Designing a minibinder against a cupin domain protein

The binder covers a patch of loops, strands and a little helix on a cupin domain protein from Acinetobacter, mostly drawn from the two ends of the chain.

Target: MTTENFDGNTVFDKGITSEEFAVFFTGTSYRSDLSTDPVEISNITFSPSARTKWHYHHTAEILLITGGTGWHQEDGQPAQRIQAGDVINVKAGTKHWHGASKDNWLSHIAITVPGENTATDIFDDVSDEEYNQLA

Starting binder, 84 residues: GINLKEKARRLIGIRRLLKKLKEYMKKHGIPESSLEDPEELYKILYEFIKELLKDRGVMHIEEKQFEKNVKEIQEKVIEALKNQ

In silico complex, binder last:
């Protein structure tokens, strides 16, 4: 798996389109639940330009980028380029978004740190206008 | 472009959503004929998606964004129903 010419397929099951979770995303994404007990672990894949909305989780989340390139941005900070091999620790309550680059897919493992409240709050889209400025 | 494997994954995704929608409608006594009326379909989807999100732990979502997303889901559902 490389950052170049990544086609959205890793050694982990890609799953099906995230139609049940469509409200979380702009564009097409795929989800496979790899484990639910004792820790929630999923494989998430974004087609080019697909991305989450601004959101946060009430517990911490760890992202293991397994393929492609994309962006991660925490509220109040500049967007950071991310690529296969990166590990992103998102502290509980941190408003953020992430997704694929315009020219490549992005795939990552998501690990939800256990806690009493694993709920998610969802905010605004990352508009095409804002996204396209990242070039 | 979308290859054949990705088209299959999308079809499975929307068919899974449709199955859950029909289960929701049956649970709530909503006749399947309601799917034929776009205004009724929107109302059904609005409550259905809200319940799905609640079950998955979503506490808050901005109302305009939620309405926009329900309309997008409605378009996918209408298209999927035409292709049955």
């Amino acid at each position: 798996m490389t950052t170049e010419n990544f086609d959205g397929n890793t050694v982990f099951d890609k799953g099906i389109t995230s139609e049940e979770f469509a409200v979380f995303f702009t564009g097409t994404s795929y989800r496979s639940d790899l484990s639910t007990d004792p820790v929630e672990i999923s494989n998430i894949t974004f087609s080019p330009s697909a991305r989450t909305k601004w959101h946060y989780h009430h517990t911490a989340e760890i992202l293991l980028i397994t393929g492609g390139t994309g962006w991660h941005q925490e509220d109040g900070q500049p967007a950071q380029r991310i690529q296969a091999g990166d590990v992103i620790n998102v502290k509980a309550g941190t408003k953020h978004w992430h997704g694929a680059s315009k020219d490549n897919w992005l795939s990552h493992i998501a690990i939800t740190v256990p806690g009493e409240n694993t709920a998610t709050d969802i905010f605004d889209d990352v508009s095409d206008e804002e996204y396209n400025q990242l070039a | 472009g979308i290859n054949l494997k990705e088209k299959a994954r999308r079809l499975i995704g929307i068919r899974r959503l449709l199955k859950k929608l029909k289960e929701y409608m049956k649970k709530h006594g909503i006749p399947e004929s309601s799917l034929e009326d776009p205004e009724e379909l929107y109302k059904i989807l609005y409550e259905f998606i809200k319940e799905l999100l609640k079950d998955r732990g979503v506490m808050h979502i901005e109302e305009k964004q939620f309405e926009k997303n329900v309309k997008e889901i409605q378009e996918k559902v209408i298209e999927a129903l035409k292709n049955q």

No binder here has been made or tested, and all structures and binding effects are predictions. Each step applies one or more swaps to the best binder so far, called the parent sequence.

Step 1. Q: M59R changes a loop residue whose contacts are unknown, as the starting binder has no reliable pose. Is the variant predicted to bind more or less avidly? A: More avidly, and it becomes the parent sequence. R59 makes a backbone-to-backbone hydrogen bond with target T120, which does not itself explain why arginine helps.

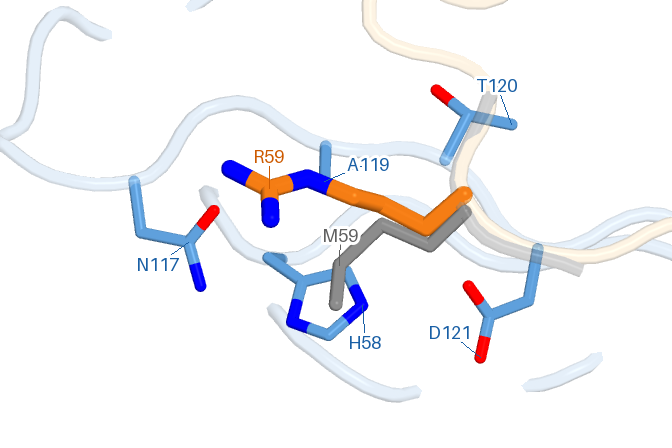
M59R near target H58, T120 and D121, with the old side chain gray, the new one orange and target residues blue. Throughout, dashed lines are the polar contacts of just the one model drawn; a bond that most other predictions lack is treated as absent in the text.

Step 2. Q: R56K alters a helix 3 arginine that pairs with target E20, rests on F21 and lies near the like-charged R31. Should we worry about binding? A: No, predicted binding is about the same, and the parent sequence stays. Lysine keeps the salt bridge and the F21 contact, so it seems an adequate substitute.

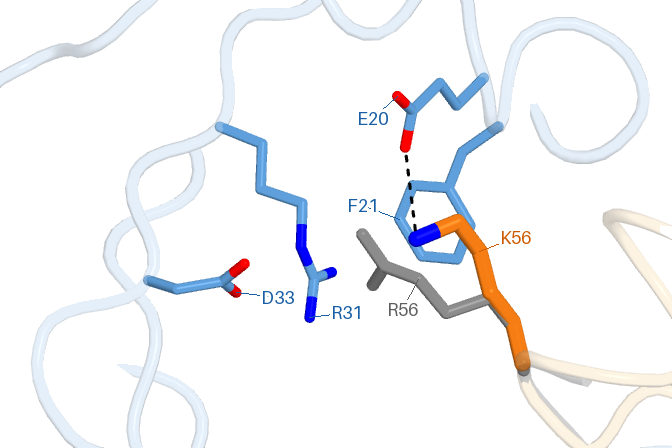
R56K with target E20, F21 and R31.

Step 3. Q: In helix 1, I14 grazes target E19 and R16 rests on target I16, while loop residue E62 brushes target I122. Can I14A+R16N+E62I be regarded as beneficial? A: No, it is predicted to be very detrimental and is dropped. No reliable pose remains. Shortening two helix 1 side chains may cost packing, but no swap can be singled out.

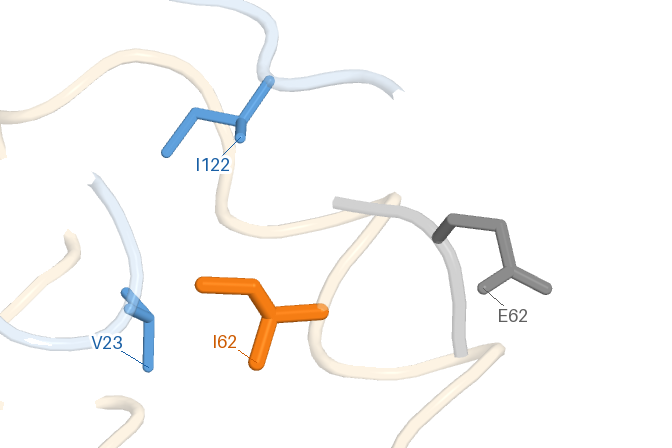
E62I, overlaid on the parent's pose, with target V23 and I122.

Step 4. Q: E6 in helix 1 forms a salt bridge with target K14 and touches W105. Does E6I outperform the parent sequence? A: No, it underperforms in the prediction and is set aside. Its placement is uncertain, probably because isoleucine has no charge to offer the lysine.

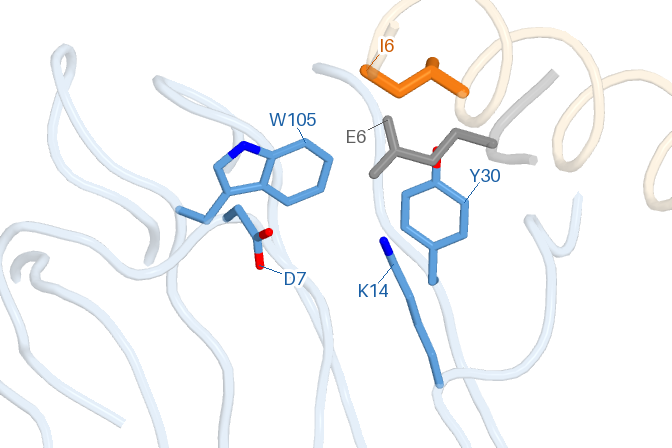
E6I with target K14, Y30 and W105.

Step 5. Q: R9 in helix 1 lies against target K14 and Y30 and hydrogen-bonds to the G15 backbone. Is R9N expected to bind more or less avidly? A: Less avidly, so R9 stays. The variant has no dependable pose. Asparagine is likely too short to both pack and reach that backbone.

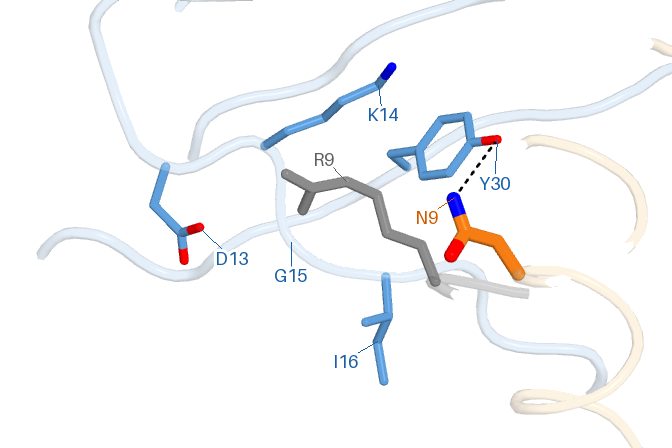
R9N with target K14, G15 and Y30.

Step 6. Q: R9Y puts a ring at the same site beside target K14, G15 and Y30. Is that cause for concern? A: Yes, binding is predicted to worsen, and R9 again stays. The pose is unresolved, suggesting that bulk cannot replace arginine's flexible reach and hydrogen-bond donors.

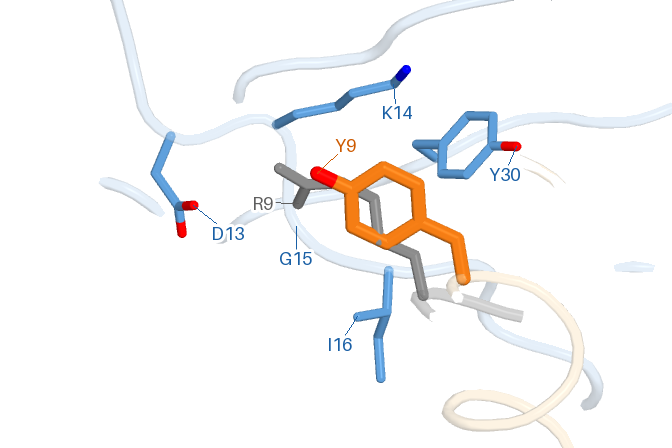
R9Y with target K14, G15 and Y30.

Step 7. Q: K20 in helix 1 and K76 in helix 4 pair with target E20 and E19 respectively, and R59 bonds to the T120 backbone. Is K20G+R59E+K76R beneficial? A: No, it is predicted to be detrimental and is discarded. No clear pose emerges. Removing a salt bridge, putting glycine in a helix or adding an acid near target D121 could each contribute.

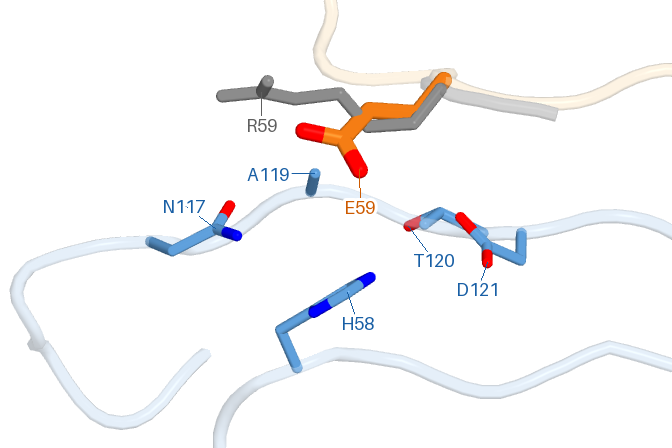
R59E with target H58, T120 and D121.

Step 8. Q: In helix 3, L53 sits on target V23, and R56 meets target E20 and F21. Does L53M+R56F outperform the parent sequence? A: No, they are predicted to perform alike, and the parent is kept. M53 still covers V23, and F56 lies against E20 and F21. Binder R16 gains a salt bridge to target E20, perhaps offsetting the one lost at 56.

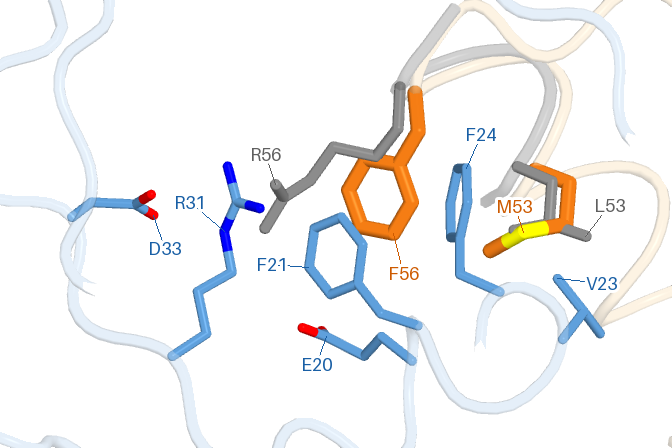
L53M+R56F with target E20, F21 and V23.

Step 9. Q: L53K replaces that same leucine on target V23. Should the variant bind more or less avidly? A: Far less avidly, by prediction, so L53 remains. It cannot be placed reliably. Since methionine is tolerated, the likely problem is a charge in a nonpolar contact.

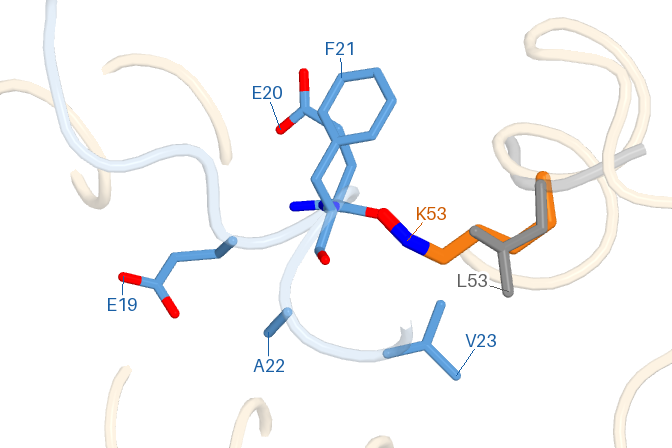
L53K with target F21, A22 and V23.

Step 10. Q: E6 meets target K14 and W105, while Q65 in helix 4 only skims target K53, F123 and D125. Should E6D+Q65H worry us? A: No, it is predicted to enhance binding and becomes the parent sequence. D6 keeps the K14 salt bridge and touches Y30. H65 packs against target D124 and D125, hydrogen-bonding to the latter, and binder E62 gains a backbone bond with target I122. Fuller contact along this strand may help, though neither swap is tested alone.

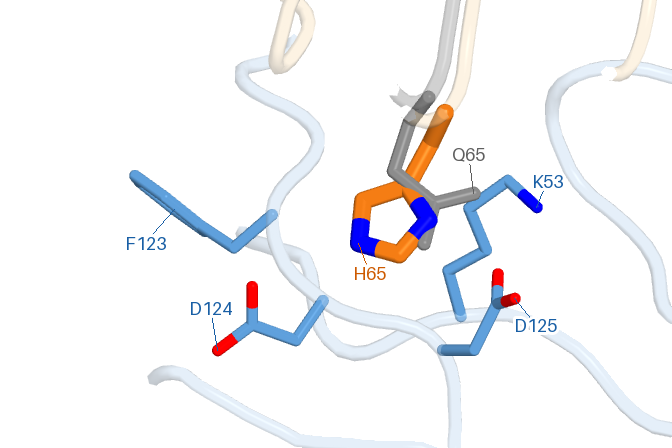
Q65H with target K53, F123, D124 and D125.

Step 11. Q: R16 rests on target I16, and N69 in helix 4 touches target V23 and hydrogen-bonds to target K53. Can R16W+N69Y be counted as beneficial? A: No, the predicted harm is large, and both are dropped. W16 touches target I16 and E20, and Y69 bonds to the backbone of E19 and E20. However, binder K20 loses its salt bridge and the binder's loop loses contacts with target I122 and F123, so the larger rings may shift the binder.

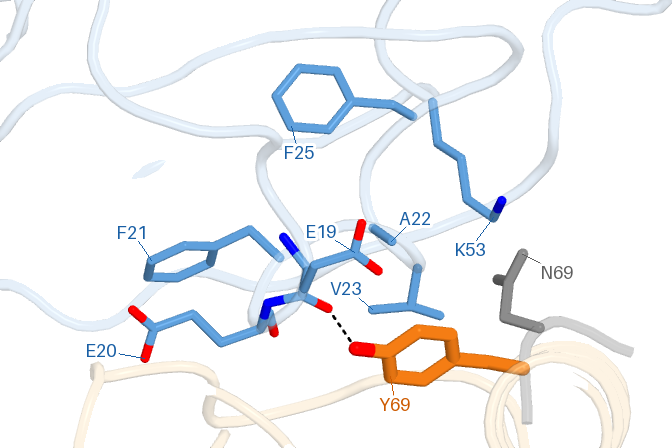
N69Y with target E19, E20, V23 and K53.

Step 12. Q: L17 in helix 1 touches target E19, and H65 meets target D124 and D125. Does L17V+H65R outperform the parent sequence? A: No, it is predicted to fall far short and is rejected. V17 touches target E19 and E20. R65 forms a salt bridge with target D125 but approaches the positive K53, and the binder's loop loses contacts with I122 and F123. Those losses may outweigh the new bridge, whichever swap causes them.

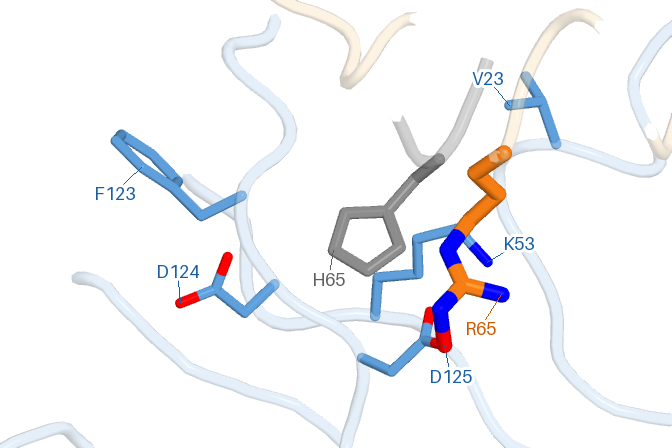
H65R with target K53, D124 and D125.

Step 13. Q: R9 contacts target K14, G15 and Y30, and I12 in helix 1 leans on target I16. Is R9Y+I12Q expected to bind more or less avidly? A: Far less avidly, and the parent sequence stands. No trustworthy pose results. R9Y is already unfavorable in step 6, and polar glutamine may also weaken an isoleucine-to-isoleucine contact.

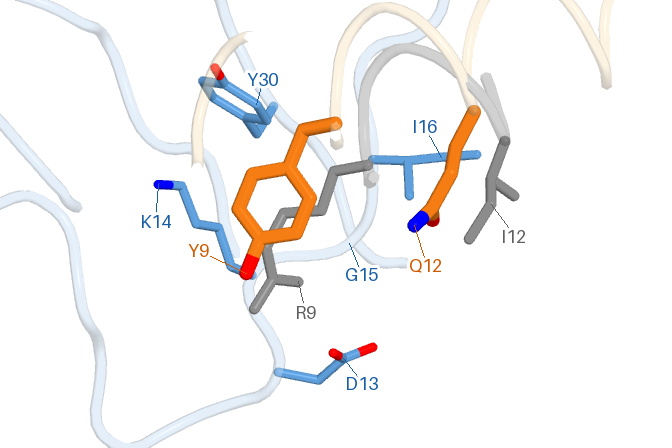
R9Y+I12Q with target K14, G15, I16 and Y30.

Step 14. Q: I49Q changes a helix 3 residue with no consistent target contact. Is there reason to worry? A: No, predicted binding improves, and this becomes the parent sequence. Q49 only grazes target E20. Binder H65 gains contact with target K53 and N69 bonds to the V23 backbone, but binder R10 and E62 lose contacts, so the reason is unclear.

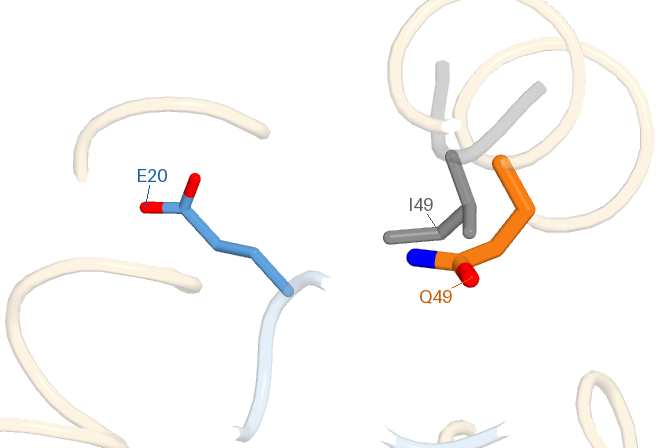
I49Q with target E20.

Step 15. Q: R10 in helix 1 touches target T17. In the loop, I61 contacts target V23 and I122, and E62 sits near the like-charged D124. Is R10Q+I61V+E62P beneficial? A: Yes, it is predicted to help, and all three carry forward. Q10 retains target T17, V61 retains I122, and P62 packs against F123. Proline may relieve repulsion and stiffen the loop, but the credit cannot be divided.

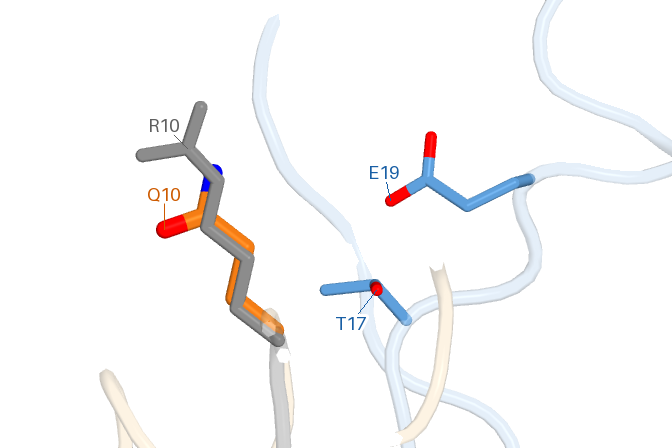
R10Q with target T17 and E19.

Step 16. Q: K76 forms a salt bridge with target E19. Does K76L outperform the parent sequence? A: No, it is predicted to underperform, so K76 stays. Leucine hardly reaches E19, and the lost charge pair is the likely cost.

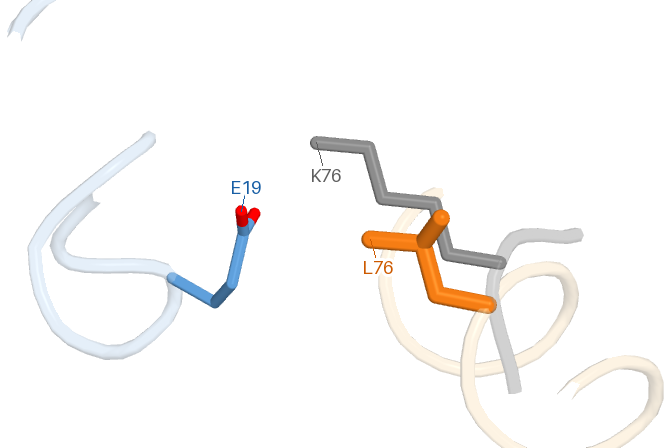
K76L with target E19.

Step 17. Q: N69 now lies against target A22 and V23 and bonds to the V23 backbone. Is N69Y alone predicted to bind more or less avidly? A: Less avidly, so N69 stays. Tyrosine keeps the packing but bonds to the target E19 backbone instead. The shorter amide seems to fit better, in line with step 11.

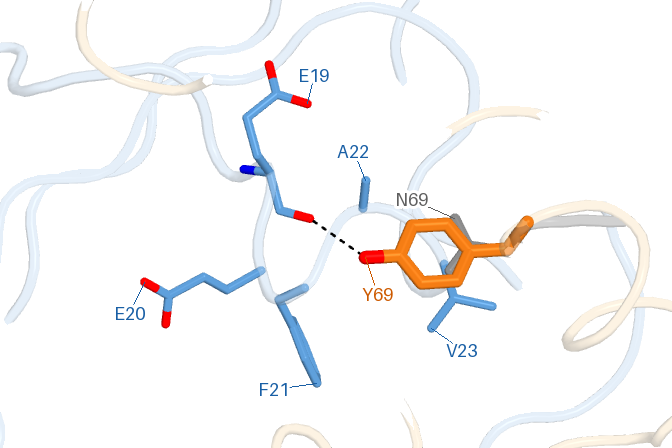
N69Y with target E19, A22 and V23.

The best design comes from step 15 and carries E6D+R10Q+I49Q+M59R+I61V+E62P+Q65H. It has a confidently modelled interface and is predicted to bind far better than the start.

Final binder: GINLKDKARQLIGIRRLLKKLKEYMKKHGIPESSLEDPEELYKILYEFQKELLKDRGVRHVPEKHFEKNVKEIQEKVIEALKNQ

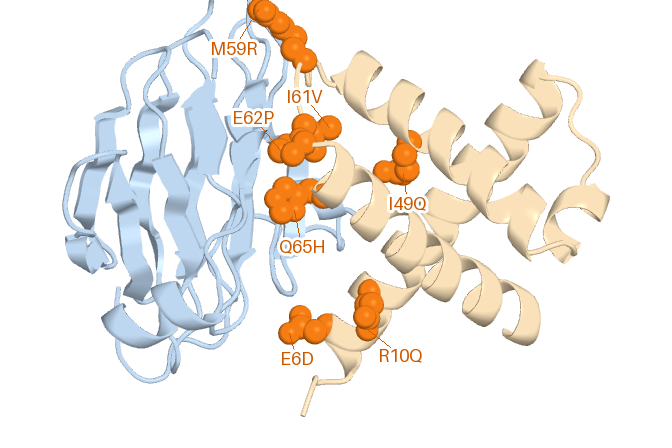
The final complex, with target pale blue, binder pale orange and side chains that differ from the start as orange spheres.

The predictions favor a binder that engages three parts of this target. Around target K14, G15 and Y30, they favor an acid at binder position 6 and arginine at 9, with I12 against target I16. Along target E19 to V23, they favor lysine at 76, a nonpolar side chain at 53 and a compact hydrogen-bonding amide at 69. Binder R16 and K20 pair with target E20, while position 56 tolerates lysine or, alongside L53M, phenylalanine.

At target T120 to D125, the favored binder loop, residues 57 to 62, makes backbone hydrogen bonds and packs against I122 and F123, with H65 just beyond. Arginine at 59 and glutamine at 49 each help in isolation, for unclear reasons, whereas H65, V61 and P62 are supported only in combinations. The predictions argue against nonpolar replacements at 6 or 76, asparagine or tyrosine at 9, lysine at 53, tyrosine at 69, and new contacts that come at the expense of several existing ones.